The target is an MmcQ-like protein from Actinomycetota.

Target sequence: MTRDLLVQICLEQPEAIEDFPFGEHVSVFKVGGKMFALLPFGSDVVSVTVKCDPGKAESLRQKYSAVRASNFHKKHWNRVFLDGSIPLKEIQEWIEDSYDLVVDNLPKTLRSRLQQEIRDLGD

Starting nanobody (both chains are numbered sequentially): EVQLVESGGGLVQAGGSLRLSCAASGRTRRIVAMGWFRQAPGKERTFVARISWSSGSTYYADSVKGRFTISRDNAKNTVYLQMNSLKPEDTAIYYCAAARLRGRSPSYEYWGQGTQVTVSS

Predicted structure:
């Protein structure tokens, strides 16, 4: 149930796709060919790994025991465990922030189109 | 983590004008509308005006239509409230608010600390 909800949040992002570049044990959500979230299968505690600015990433790890450095990109990526200590709304915000950070670094035409699509969703 | 900072409040005589400003900073990419609310002494906070971030569509409370104009500068992440023909009943703390799109559901999640507007007779 919680994993399915995180999948829904990831796939609601404009032009987000699910891919399995590391094999079937982890979902990788991409936009413009770039990862913004990773969601493993088969864990007792659901987790999601998201991109975050380095200063904020460190601050969040200090604030929450359920937030850990990622194994593959310790400075820019946090792994968030859904152990009940962090409200889902806050985790959703971090997934959306990760998506937005990735879009910010896409080529200008794609970046502009995706950013406009998000703003249009609010109309 | 969006911060909203209001400015431009003050004391003005009835019939006068004021222009309020509200600058948004932080992670503003998901802000889809901004608006103004006000709270008169002893009253609940009430809606004044809002503007859509994408379309620029505006909506006003009946009590301010024709006198107040909301506008925006998206490059500066700033909204303005031009208040003309001010009346003593416009006296209130004016709060800037920003609507964050969460999934497909916008709601006013971010609020400024408020700026006082006092309209004397």
């Amino acid at each position: 149930m919680t994993r399915d909800l995180l999948v829904q949040i990831c796939l609601e992002q404009p032009e987000a796709i699910e891919d399995f570049p590391f094999g079937e044990h982890v979902s990788v959500f991409k936009v413009g060919g770039k990862m913004f979230a990773l969601l493993p299968f088969g864990s007792d505690v659901v987790s999601v790994t998201v991109k975050c600015d380095p200063g904020k990433a460190e601050s969040l790890r200090q604030k929450y025991s359920a937030v850990r450095a990622s194994n593959f990109h310790k400075k820019h990526w946090n792994r968030v465990f859904l152990d009940g200590s962090i409200p889902l709304k806050e985790i959703q915000e971090w997934i959306e922030d990760s998506y937005d950070l990735v879009v910010d670094n896409l080529p200008k035409t794609l970046r502009s189109r995706l950013q406009q699509e998000i703003r249009d969703l609010g109309d | 983590e969006v911060q909203l900072v209001e400015s431009g409040g003050g004391l003005v005589q009835a019939g006068g004008s004021l222009r309020l400003s509200c600058a948004a900073s932080g992670r503003t990419r998901r802000i889809v509308a901004m608006g103004w609310f006000r709270q008169a002494p002893g009253k609940e906070r009430t809606f004044v005006a809002r503007i859509s971030w994408s379309s620029g569509s505006t909506y006003y409370a009946d009590s301010v239509k024709g006198r107040f104009t909301i506008s925006r500068d998206n490059a500066k992440n700033t909204v303005y409230l031009q208040m003309n023909s001010l009346k003593p009943e416009d006296t209130a703390i004016y709060y800037c608010a920003a609507a964050r799109l969460r999934g497909r559901s916008p709601s006013y999640e971010y609020w400024g600390q408020g700026t006082q507007v006092t309209v004397s007779s």

All structures and effects on binding here are computed predictions, not measurements.

The binder's R27 forms salt bridges with target D53 and D97, and its R100 with E93 and E96. Its R102 lies against target K89 and Q92, and its G103 backbone hydrogen-bonds to E96. Is there any binding benefit from combining R27->K, R100->P, R102->D and G103->E?

Prediction: None, the set is a large liability. The mutant has no reliable placement, plausibly because it loses positive charge and adds acids beside an acidic surface. The starting design remains the template, the design each new mutant is made from.

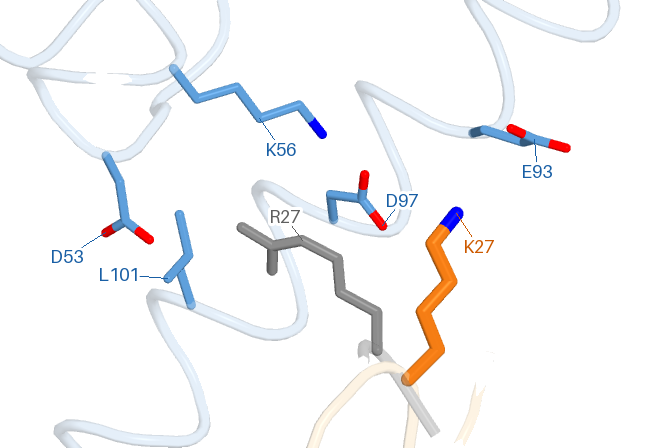
R27->K near target D53, K56, E93, D97 and L101, with the old side chain gray, the new one orange and target residues blue. Only one of the repeated predictions is pictured each time, with dashes for its possible hydrogen bonds; the text follows the consensus of the predictions, so the two can differ.

Binder R29 pairs with target D104, and R30 with E96 and D100, while binder R102 touches K89 and Q92 and Y110 hydrogen-bonds to E93. Is a mutant with R29->N, R30->K, R102->S and Y110->N better, worse or the same as the template?

Prediction: Far worse. No convincing complex emerges. Lost charge pairing is a likely cause, but no single substitution can be blamed.

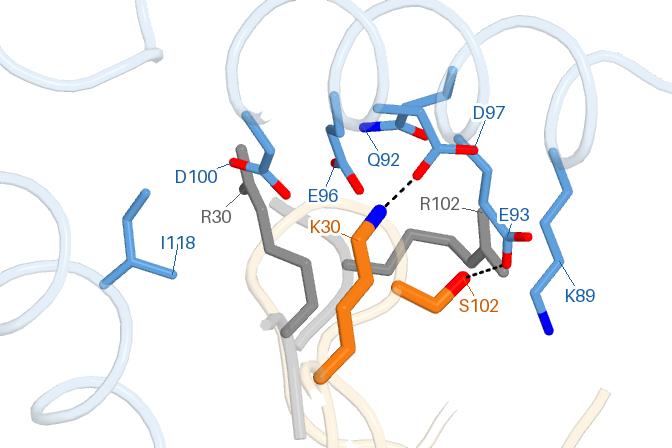
R30->K and R102->S, with target residues including K89, Q92, E96 and D100.

In CDR2, S54 hydrogen-bonds to target Q116 and D120 and rests on R119. Where does the S54->G mutant stand relative to the template?

Prediction: Ahead, and it becomes the template. G54 only grazes target R119, but binder R27 gains a salt bridge to E93 and binder V32 settles against R119. The hydrogen bonds from binder R102 to K89 and from G103 to E96 are lost. Glycine may let the loops reseat, since its own contacts do not explain the gain.

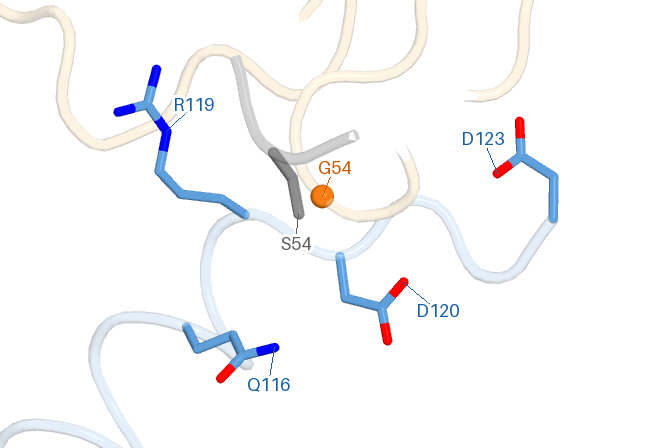
S54->G beside target Q116, R119, D120 and D123.

In CDR1, R30 hydrogen-bonds to target Q13 and the E96 backbone, lies against E96 and I118, and pairs with D100. Is the R30->H mutant going to bind worse?

Prediction: Yes, far worse. Its placement becomes uncertain. Histidine, shorter and mostly neutral, probably cannot span these partners.

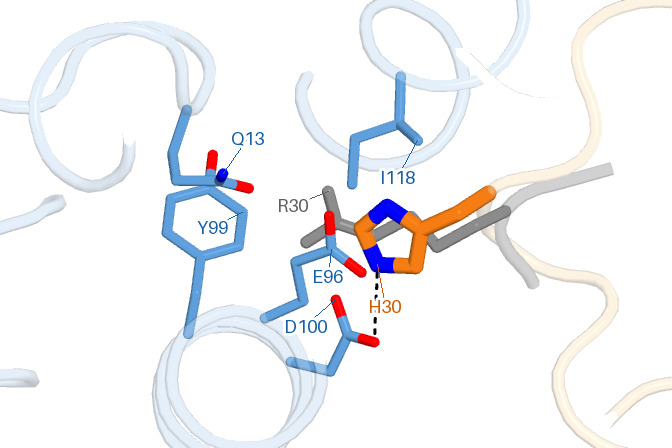
R30->H among target Q13, E96, Y99, D100 and I118.

Binder R29 contacts target D100 and D104, A33 brushes L121, and S55 hydrogen-bonds to D123. Binder R102 meets K89, Q92 and E93. Do R29->S, A33->G, S55->D and R102->V make a weaker or stronger partner?

Prediction: Much weaker, it appears. No dependable binding mode is found. Removing salt bridges while placing an acid near target D123 may be responsible.

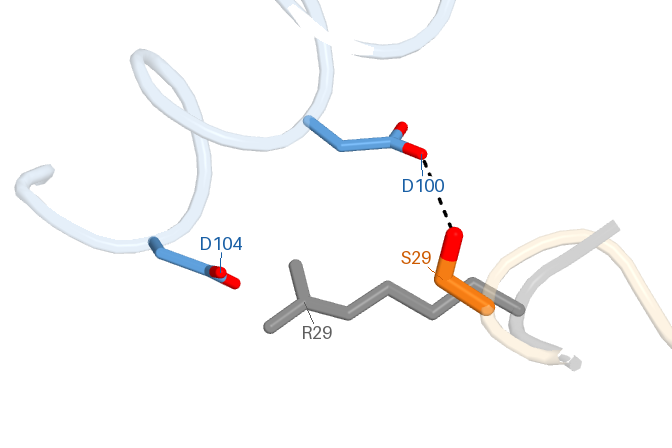
R29->S beside target D100 and D104.

Binder R29, A33 and R102 have those same contacts, and P106 rests on target L121. Do R29->N, A33->G, R102->L and P106->V together weaken or strengthen the grip?

Prediction: They strengthen it, and all four join S54->G in the template. N29 lies against target D100 and hydrogen-bonds to D104, while L102 covers target K89, Q92 and E93. G33 makes no lasting contact, and V106 skims target G122. Elsewhere, binder R27 leaves E93 and gains contact with target L101, as binder R100 pairs with E93. Leucine may suit the hydrocarbon stems of its polar neighbours, though the credit cannot be divided among the substitutions.

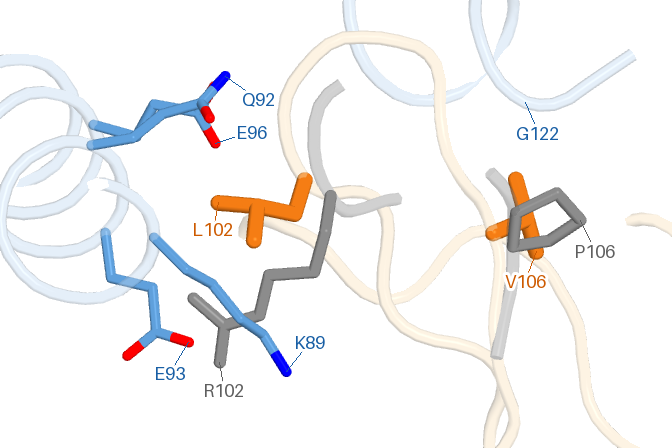
R102->L and P106->V near target K89, Q92, E93, E96 and G122, with the old binder laid onto the new pose.

Binder R27 now pairs with target D97, and R100 with E93. Binder L101 sits on L121, and L102 on K89, Q92 and E93. Does binding benefit from R27->G, R100->K, L101->W and L102->I?

Prediction: No, it suffers heavily. The mutant cannot be placed with confidence, perhaps because a salt bridge disappears while both leucine sites change shape.

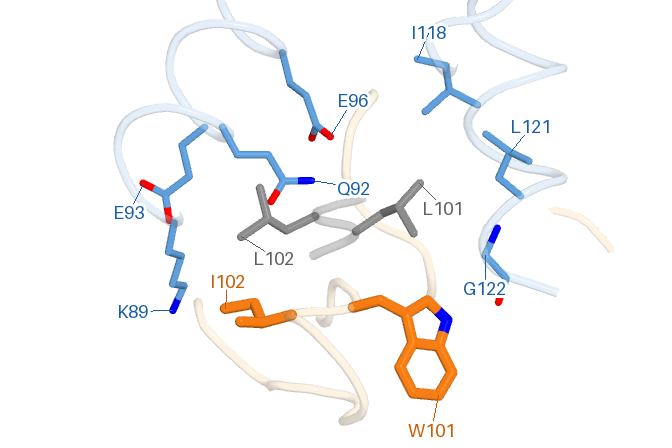
L101->W and L102->I overlaid on the template's pose, with target residues including K89, Q92, E93 and L121.

Binder R30 bridges target E96 and D100, S52 and S55 hydrogen-bond to target D123, and L102 lies across K89, Q92 and E93. With R30->I, S52->T, S55->N and L102->V, is binding better, worse or the same?

Prediction: Much worse. There is no trustworthy complex to inspect. Losing R30 could be enough, judging by the histidine mutant.

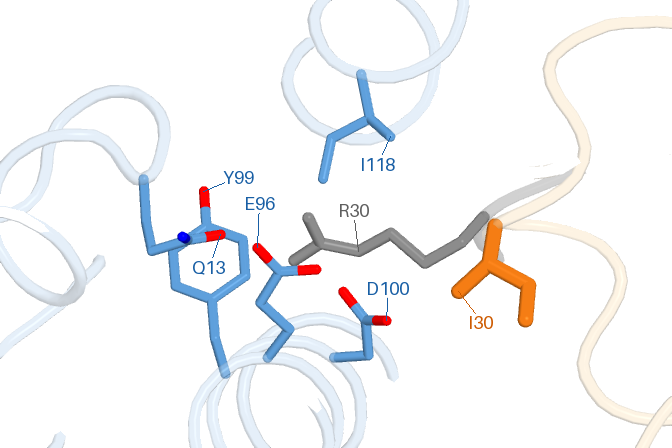
R30->I on the template's pose, near target Q13, E96, Y99, D100 and I118.

Next to R30 and its acidic partners, binder I31 grazes target R119 and V32 rests on G122. Binder L102 still covers K89, Q92 and E93. Where do R30->E, I31->E, V32->D and L102->Y leave the mutant relative to the template?

Prediction: Far behind. No clear binding arrangement remains. A run of acids in CDR1 is probably repelled by target E96 and D100.

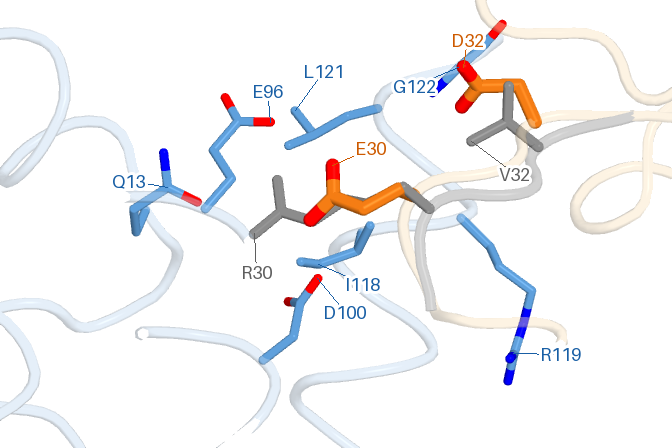
R30->E and V32->D on the template's pose, with target residues including E96, D100, R119 and G122.

In CDR3, L101 makes a hydrophobic contact with target L121. Is L101->G going to make binding worse?

Prediction: Yes, far worse. G101 hardly reaches L121, and the binder shifts. Its R27 trades target L101 for E93, its V32 meets L121, and its N29 loses D100 and D104. The leucine seems to hold the wider interface in register.

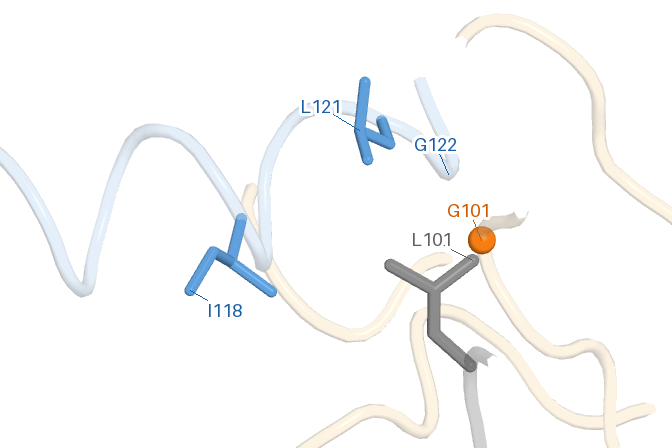
L101->G beside target I118, L121 and G122.

Binder S52 and S55 hold target D123, and L101 touches L121. Binder E109 pairs with K89, though it lies near the like-charged E93. Is a mutant carrying S52->P, S55->L, L101->S and E109->S a weaker or stronger partner?

Prediction: Much weaker, apparently. Its position on the target is unresolved. Losing the leucine may suffice, and the hydroxyls that hold D123 go too.

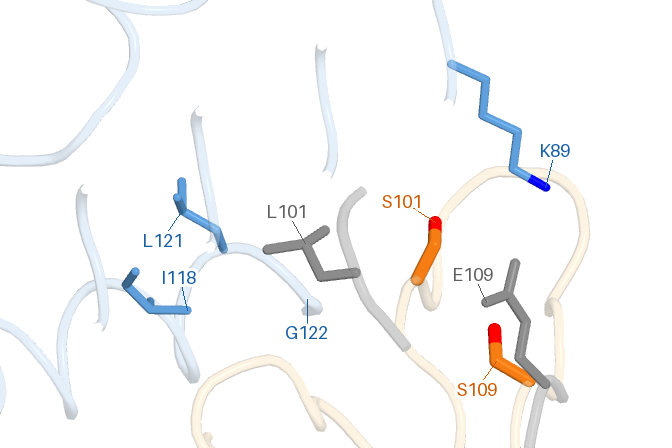
E109->S and L101->S on the template's pose, near target K89, I118, L121 and G122.

In the current template, the backbone of G103 hydrogen-bonds to target E96. Does G103->K weaken or strengthen the grip?

Prediction: It weakens it greatly. No credible complex forms. Although lysine complements the nearby acid, this position may lack room for a side chain or need glycine's backbone freedom.

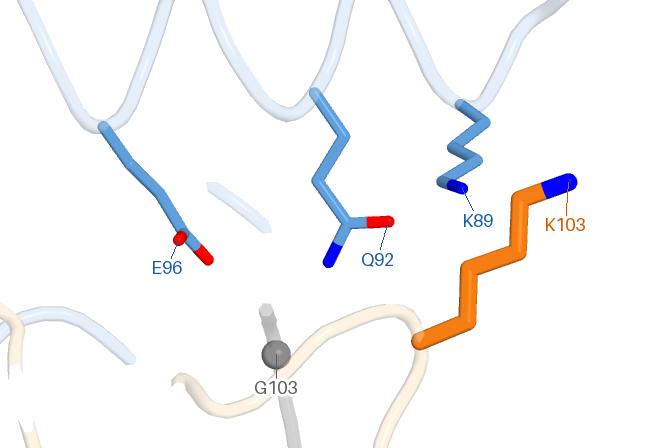
G103->K on the template's pose, near target K89, Q92 and E96.

Binder R104 makes only glancing contact with target L121. Is there any binding benefit from R104->G?

Prediction: None, it is a major liability. The binder has no reliable placement, which that faint contact does not explain. The arginine may support the loop's shape or supply useful overall charge.

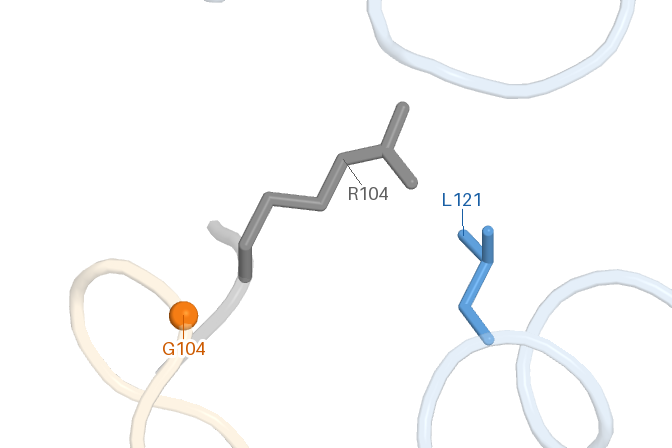
R104->G on the template's pose, beside target L121.

Return to binder G103 and its backbone hydrogen bond to target E96. Is the G103->P mutant better, worse or the same as the template?

Prediction: Far worse. Its contacts cannot be assigned with confidence. Proline lacks an amide hydrogen, but lysine has one and also fails, so crowding or backbone geometry is the likelier shared cause.

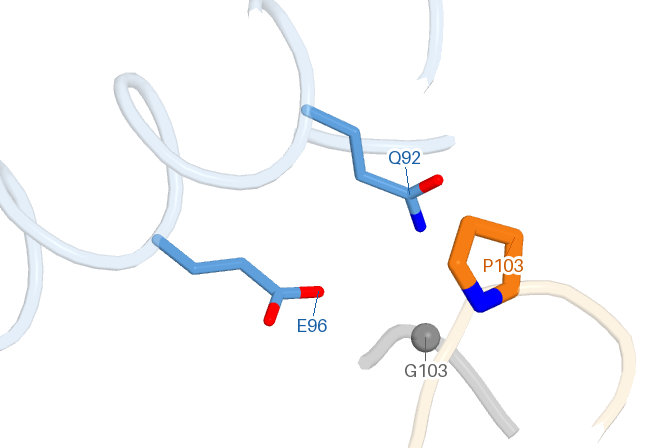
G103->P on the template's pose, near target Q92 and E96.

Binder R30 combines salt bridges to target E96 and D100 with a hydrogen bond to Q13 and contact with I118. Where does R30->Y stand against the template?

Prediction: Far behind it. No well-defined complex results. Tyrosine can pack and hydrogen-bond, but presumably cannot replace arginine's charge and flexible reach.

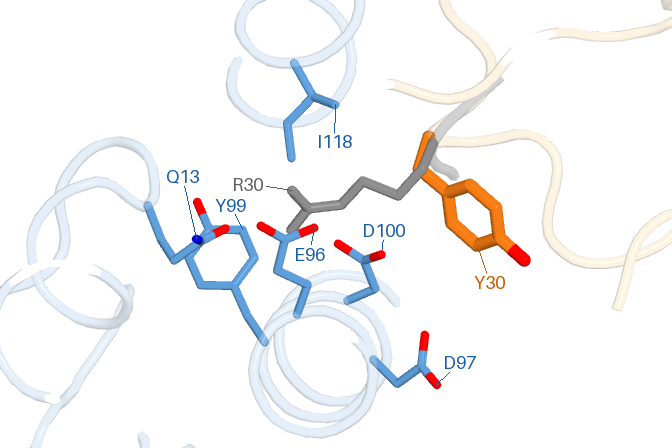
R30->Y on the template's pose, with target residues including Q13, E96, D100 and I118.

Binder R27 contacts target D97 and L101, S52 bonds to D123, and G103 bonds to E96. Binder G54 skims Q116, R119, D120 and D123. Is a mutant with R27->Y, S52->Y, G54->S and G103->A going to bind worse?

Prediction: Yes, much worse. Its docking is uncertain. It reverses a helpful substitution, removes a salt bridge and alters the sensitive G103, any of which may contribute.

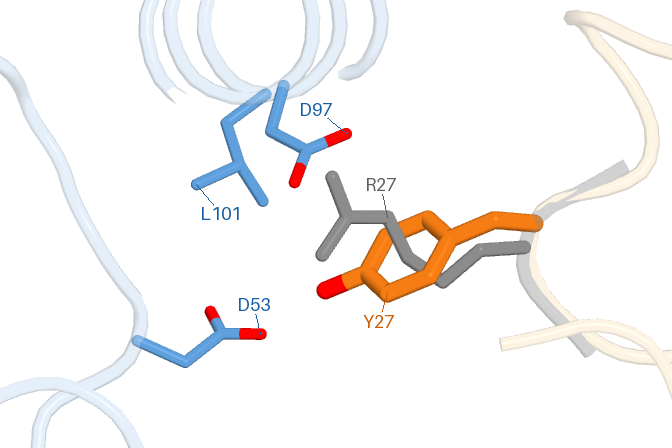
R27->Y on the template's pose, near target D53, D97 and L101.

Consider binder R30 again, reaching target Q13, E96, D100 and I118. Does R30->S give a weaker or stronger partner?

Prediction: Far weaker, it appears. No convincing placement is found. Serine is probably too short, as well as uncharged, to maintain that network.

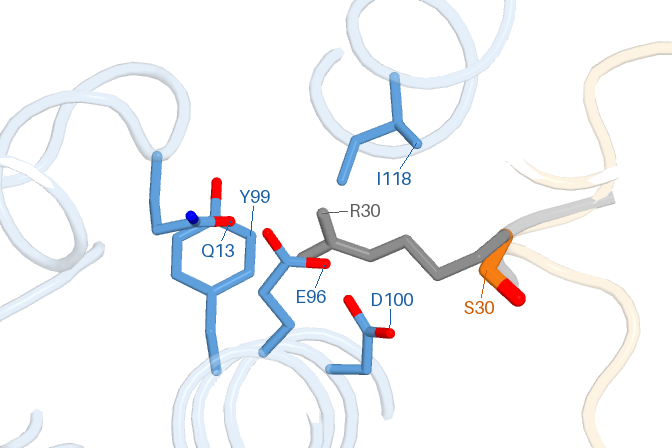
R30->S on the template's pose, near target Q13, E96, Y99, D100 and I118.

The best design overall carries R29->N, A33->G, S54->G, R102->L and P106->V. It is predicted to bind far better than the start, with moderate confidence in its modelled interface.

Final sequence: EVQLVESGGGLVQAGGSLRLSCAASGRTNRIVGMGWFRQAPGKERTFVARISWGSGSTYYADSVKGRFTISRDNAKNTVYLQMNSLKPEDTAIYYCAAARLLGRSVSYEYWGQGTQVTVSS

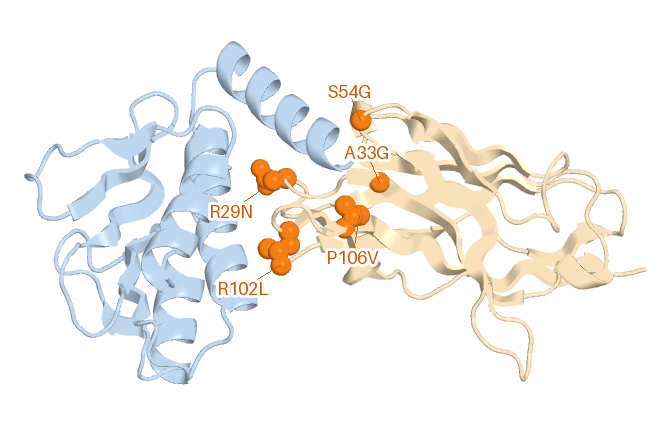
The final complex, with the target pale blue, the binder pale orange and side chains that differ from the start as orange spheres.

The predictions favor a binder that brings positive charge to the target's acidic helical surface. The clearest preference is arginine at binder position 30, facing E96 and D100, where histidine, tyrosine and serine each fail alone. Binder R27 and R100 pair with D97 and E93, though neither is tested singly, and R104 matters despite little direct contact.

They also favor leucine at binder position 101 against target L121, glycine at 103 beside E96, and glycine over serine at 54. Binder S52 and S55 supply hydrogen bonds to D123, while N29 and L102 are supported only as members of a successful group. The changes to avoid, by these predictions, are replacing the binder's R30, stripping the side chain from L101 or R104, giving G103 a side chain and, probably, adding acids to the contacting loops.